Scientist: The target is the alpha subunit of DNA polymerase III from Mycobacteriales, possibly just one domain, and the design is a 63-residue minibinder.

Target: MRVGGILASVNRRVNKNGMPWASAQLEDLTGGIEVMFFPHTYSSYGADIVDDAVVLVNAKVAVRDDRIALIANDLTVPDFSNAEVERPLAVSLPTRQCTFDKVSALKQVLARHPGTSQVHLRLISGDRITTLALDQSLRVTPSPALMGDLKELLGPGCLGS

Starting binder: SDDEYGDFYEEYEKDMDKRAERLIKEAEEKFGVKFSEEEKEIYAFVIKMLFVPKPVSVIDLNQ

The two are predicted to dock like this:
Amino acid sequence: MRVGGILASVNRRVNKNGMPWASAQLEDLTGGIEVMFFPHTYSSYGADIVDDAVVLVNAKVAVRDDRIALIANDLTVPDFSNAEVERPLAVSLPTRQCTFDKVSALKQVLARHPGTSQVHLRLISGDRITTLALDQSLRVTPSPALMGDLKELLGPGCLGS
Amino acid sequence: SDDEYGDFYEEYEKDMDKRAERLIKEAEEKFGVKFSEEEKEIYAFVIKMLFVPKPVSVIDLNQ
Repeated sequence: MRVGGILASVNRRVNKNGMPWASAQLEDLTGGIEVMFFPHTYSSYGADIVDDAVVLVNAKVAVRDDRIALIANDLTVPDFSNAEVERPLAVSLPTRQCTFDKVSALKQVLARHPGTSQVHLRLISGDRITTLALDQSLRVTPSPALMGDLKELLGPGCLGS
Repeated sequence: SDDEYGDFYEEYEKDMDKRAERLIKEAEEKFGVKFSEEEKEIYAFVIKMLFVPKPVSVIDLNQ
């Protein structure tokens, strides 16, 4: 369902995997309801999840012990526009290296270099290459610093195509 | 107070698991491949960690 309102009482949290998320009150003319922005949504919209923000939220209704809350799937802020991307940055990662620590470190590297370029992750399993287009929250600014960080984490061959 | 969010977080994680499984199945169908169980486990993990990325290609170099 899509719900409009004003965010209040924003509370930033971290889950067991070190991923940030938030809870807030979504208020309108009739009252307020608690909304949770779990890591998937928070990673994409966290800069907009602030007190007094006017937002539209696409959310799932959750009911527990007569409590009603919203689990947000996305957030829209009026007049916000996306920049166009030119070329995706390709990053290769062997599936044998897809550990929690390595994938978390990759995400942190990308998050340190925010921008408008989409990242394509090439998962290499033997003779198979599976390519994933990463979420908009992980778009980057390609730079020598980013390339250096990626090569340090994944080895010098990660950027070859 | 903090304990009351655990049930909501569990529902969120179950939804992420379902989304990952659906994306993997859709990729098998779209690209005409079958993933091994090891591949599916790794892809589901990556999909959840990297916020449900979109599969764009699968290439078998020996095929």

What is the site like?

Colleague: The binder's second helix rests on a largely hydrophobic target patch including C98, F100, V103 and L123. Its C-terminal strand pairs with the target's I129 and T131, while its E39 and D60 form salt bridges with the target's R128. All structures and outcomes here are model predictions rather than measurements.

Scientist: Taking the start as our reference, how well does it bind after E4K?

Colleague: About as well as before, by prediction. E4, in the first helix, has no steady contact, and lysine only grazes the target's R67. A salt bridge appears between binder D15 and target K60, without evident benefit.

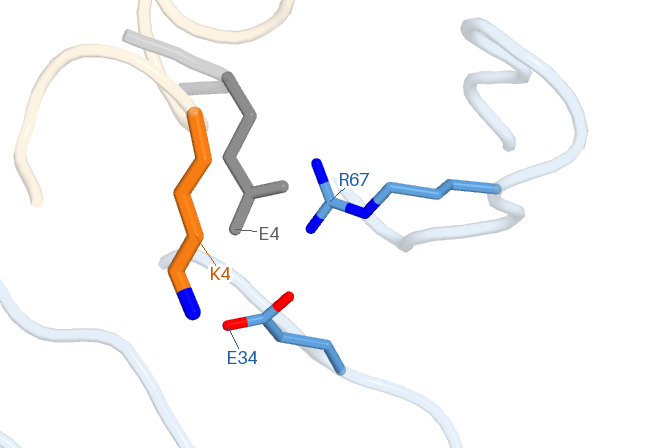
E4K near target E34 and R67, with the old side chain gray, the new one orange and target residues blue. Here and below, any dashes link polar atoms that lie close in one sampled model; the description keeps to bonds found in a majority of the models.

Scientist: Is D2E tolerated without loss of affinity?

Colleague: Yes, predicted affinity is unchanged. Both acids sit in the N-terminal loop without steadily touching the target.

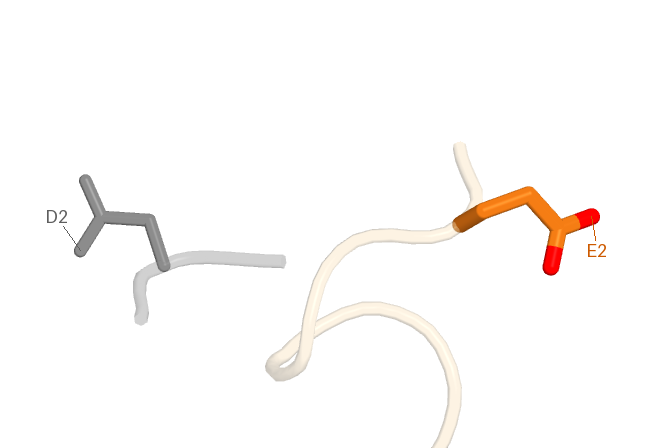
D2E, with the old binder laid onto the new pose and no target residue close enough to draw.

Scientist: What is expected from D2N with R19L?

Colleague: Binding comparable to the reference. N2 brushes the target's R13, and position 19, in the first helix, makes no steady contact either way. Binder Y9 picks up target P39 and the D15 bridge reappears, to little effect.

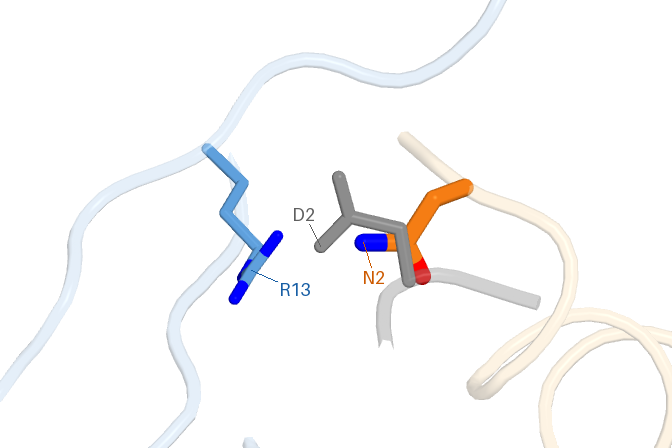
D2N beside target R13.

Scientist: What does D7E do to binding?

Colleague: Nothing appreciable in the model. This first-helix position keeps its charge and still lacks a steady partner.

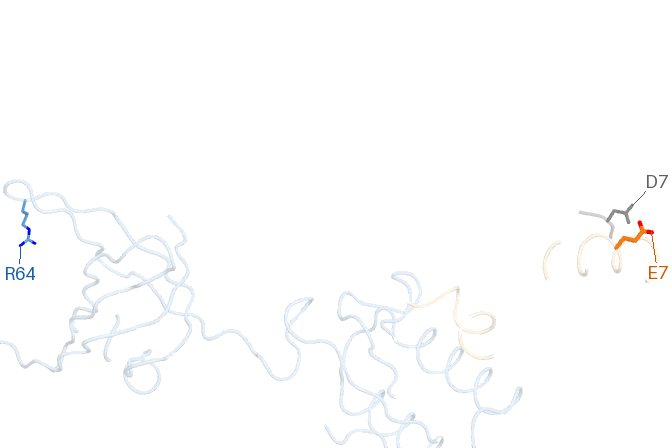
D7E near target R64.

Scientist: Would V33Y be a gain or a loss?

Colleague: A predicted loss. V33, in the loop between the helices, lightly touches the target's R128. With tyrosine, the binder cannot be placed reliably. The ring may crowd that corner, but there are no dependable contacts to check.

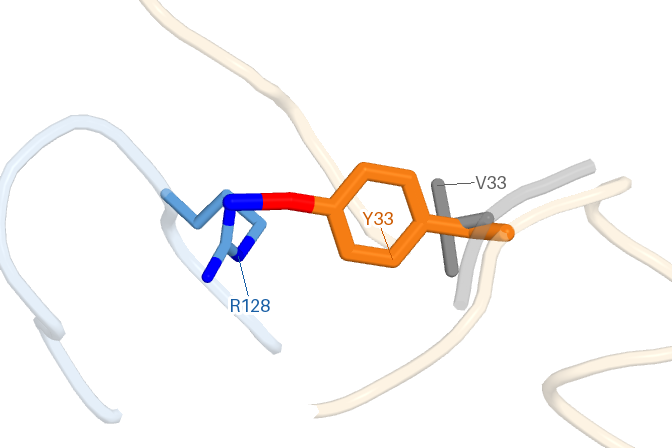
V33Y beside target R128.

Scientist: How well does it bind after K54I?

Colleague: Probably much as before. Both residues hydrogen-bond backbone to backbone with the target's A133, which needs no particular side chain. Small gains and losses of packing elsewhere seem to cancel.

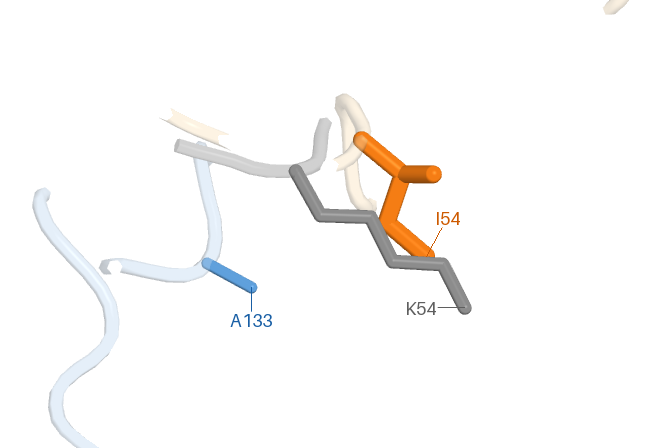
K54I beside target A133.

Scientist: Is F45W tolerated?

Colleague: Yes, with computed affinity unchanged. F45, in the second helix, lies against the target's T99, F100 and V103. Tryptophan keeps those and adds C98, which binder V46 gives up. The patch apparently accepts a larger ring without rewarding it.

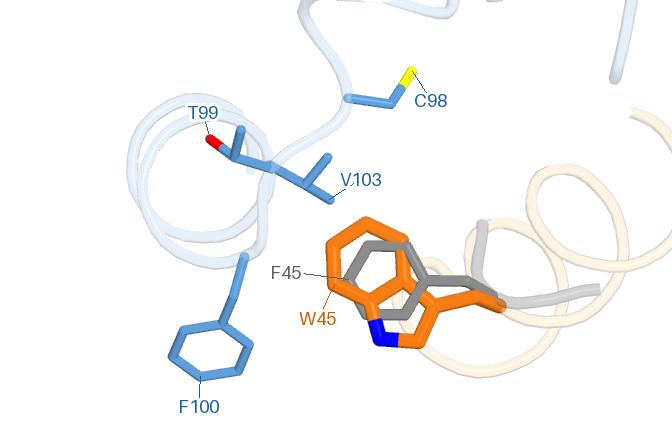
F45W against target C98, T99, F100 and V103.

Scientist: What is the outlook for R19L alone?

Colleague: Likely comparable to the reference. Neither side chain engages the target steadily, so the charge seems dispensable.

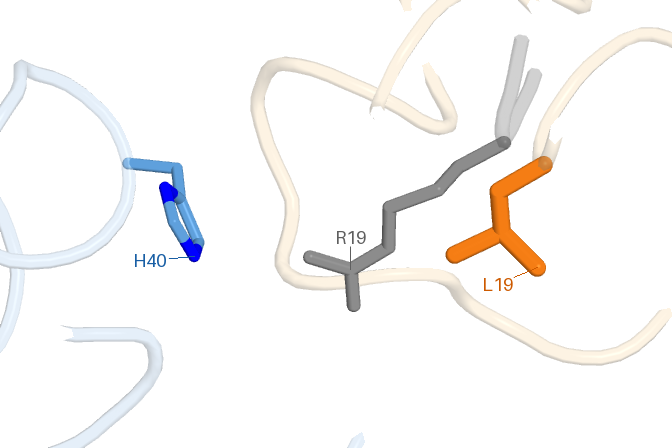
R19L near target H40.

Scientist: What follows from V33E together with I59F?

Colleague: No change in predicted binding. E33 turns a glancing contact with the target's R128 into a salt bridge, and F59 keeps the strand's backbone bond to target I129. The first helix gains contacts while the loop before the strand loses some. The two substitutions' effects cannot be separated.

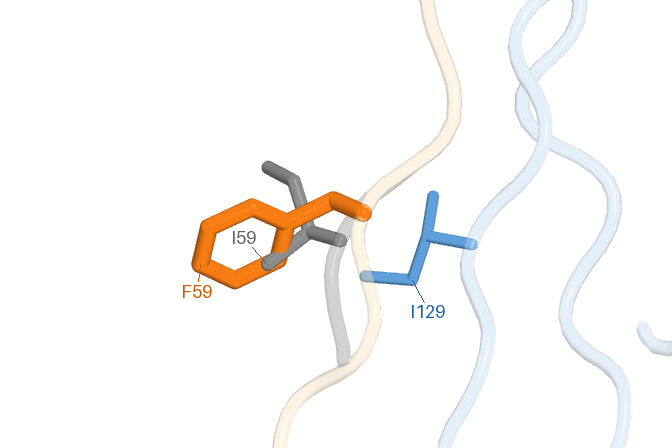
I59F beside target I129.

Scientist: Is E11D with L50R a gain or a loss?

Colleague: A loss in the model, which finds no convincing pose. E11, in the first helix, has no steady contact, whereas L50, ending the second, nestles among the target's V103, K107, L134 and L138. Putting a positive charge among greasy side chains and beside a lysine is the likelier cause, though neither substitution is tried alone.

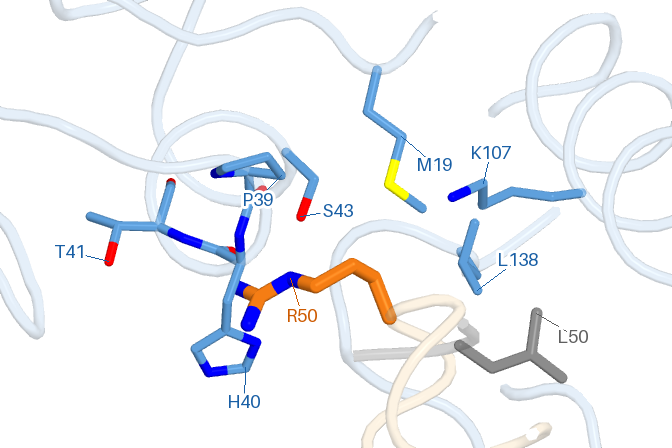
L50R laid onto the earlier design's pose, with target residues including K107 and L138.

Scientist: How well does it bind after F8Y and D15L?

Colleague: Probably better, and this pair becomes the reference. Neither first-helix position has a steady contact before or after. Elsewhere, binder V52 gains target L132 and binder V56 gains target H120 and A133, while binder F51, P53 and P55 lose some packing. Leucine favors helices more than aspartate does, which might help, but the contacts neither explain the gain nor single out one substitution.

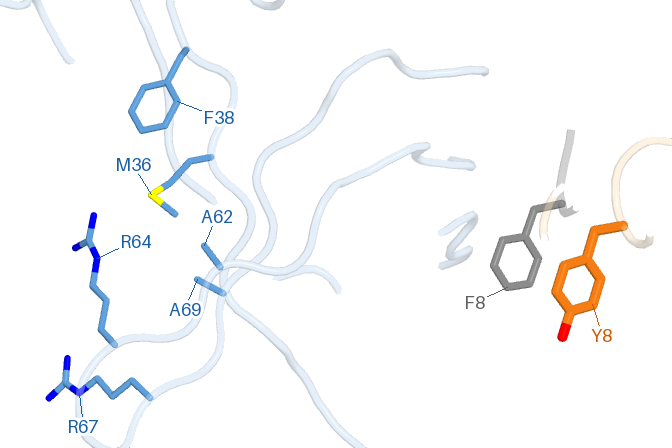
F8Y near target M36, F38, A62, R64, R67 and A69.

Scientist: Does L61M preserve affinity?

Colleague: Yes, it is predicted to stay level. Near the C-terminus, methionine copies leucine's backbone bond to target D127 and its packing against D127 and I129.

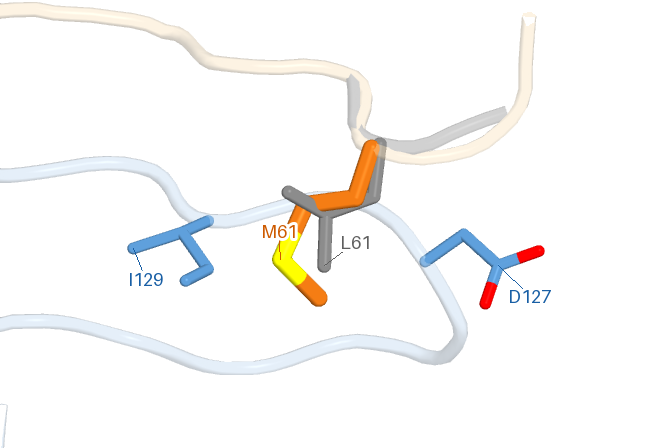
L61M beside target D127 and I129, with the old binder laid onto the new pose.

Scientist: How should V56L compare with the reference?

Colleague: Binding is likely impaired. Both residues touch the target's H120, T131, L132 and A133 and keep the backbone bond to T131, so the contacts don't show why. Valine's beta-branched shape suits strands, which may be the difference.

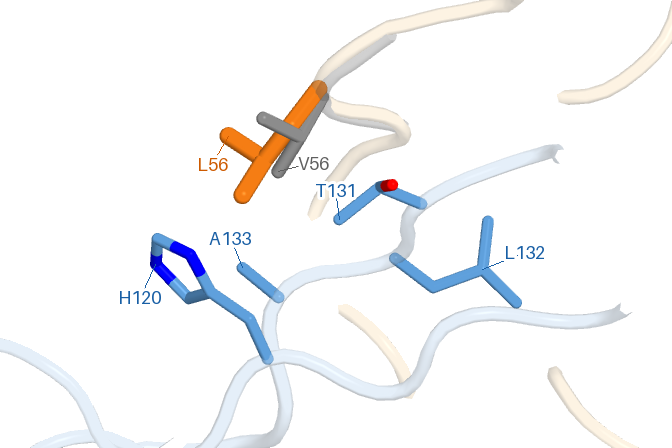
V56L among target H120, T131, L132 and A133, with the old binder laid onto the new pose.

Scientist: What consequence does F45I have?

Colleague: Predicted binding weakens. Where phenylalanine presses against the target's T99, F100 and V103, isoleucine only skims them and C98, and binder V46 loses its contact with C98. Since tryptophan is tolerated, this patch seems to need a broad aromatic face.

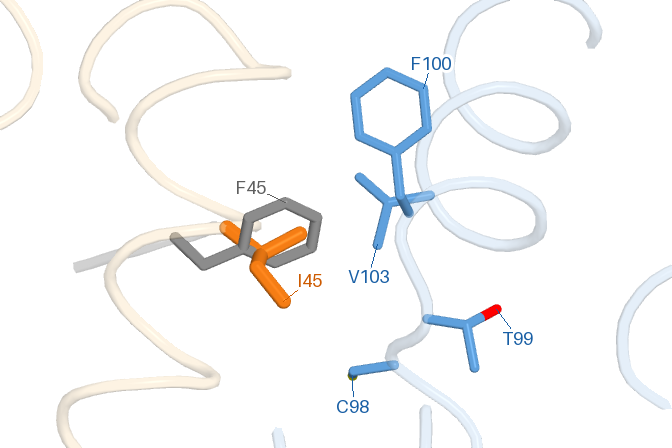
F45I beside target C98, T99, F100 and V103.

Scientist: Would F51N be a gain or a loss?

Colleague: A predicted gain, and it is carried into the reference. F51, just after the second helix, rests against the target's D135. Asparagine keeps that contact and adds hydrogen bonds to the target's Y45 and N73 backbone. Binder Y8 also reaches target I71, and binder Y12 bonds to target T41. A small amide plausibly suits these polar surroundings better than a greasy ring.

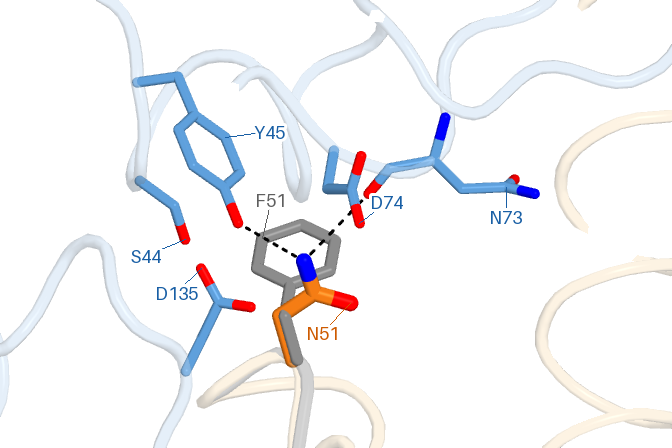
F51N near target S44, Y45, N73, D74 and D135, with the old binder laid onto the new pose.

Scientist: How well does it bind after P55F?

Colleague: Far better, by prediction, so it is kept too. P55, just before the strand, hardly reaches the target's T131 and L132. Phenylalanine packs against target T130 and L132, and binder K54 now leans on target A133. The ring probably covers surface that proline leaves open, and the freed backbone may settle more easily.

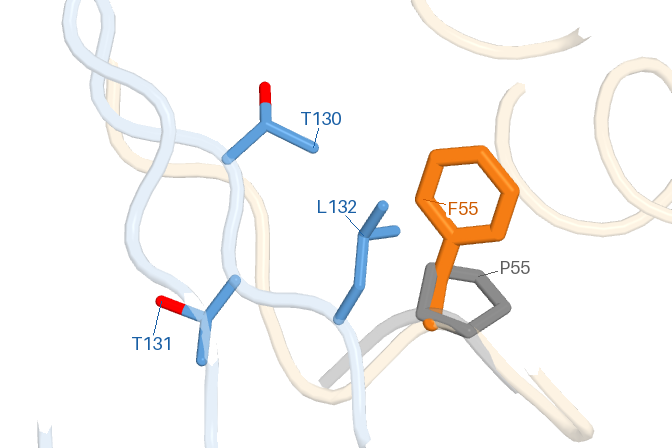
P55F against target T130, T131 and L132.

Scientist: Which design is best overall?

Colleague: The one combining F8Y, D15L, F51N and P55F, with a confidently modelled interface and far better predicted binding than the start.

Final binder: SDDEYGDYYEEYEKLMDKRAERLIKEAEEKFGVKFSEEEKEIYAFVIKMLNVPKFVSVIDLNQ

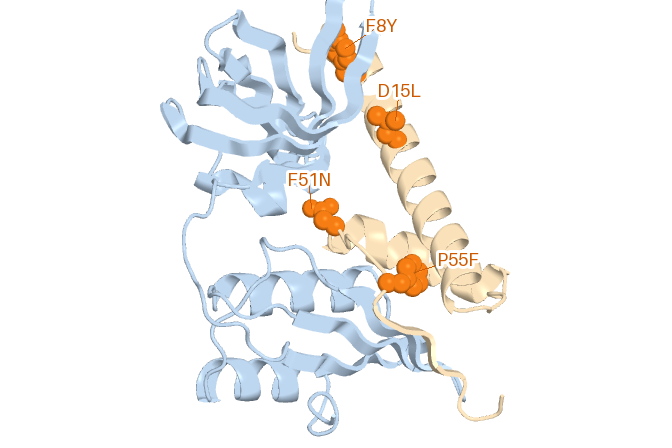
The final complex, with the target pale blue, the binder pale orange and side chains that differ from the start as orange spheres.

Scientist: So what does this target want from a binder?

Colleague: The predictions favor a hydrophobic second-helix face: I42, V46, M49 and L50, with Y43 bonding to target T130 and an aromatic at 45 over target F100 and V103. They favor asparagine at 51, although its new hydrogen bonds are absent from the final model, then phenylalanine at 55 against target L132 and valine at 56. The binder's backbone from 54 to 61 pairs with the target, and its acidic E39 and D60 hold target R128.

In the final model the first helix joins in too: binder Y5, Y8, Y9 and Y12 cover the surface around target M36, F38 and I71, and binder L15 meets target K60.

The predictions argue against tyrosine at 33, isoleucine at 45, leucine at 56 and, less certainly, arginine at 50. The substitutions tried at 2, 4, 7, 19, 54 and 61 offer little either way.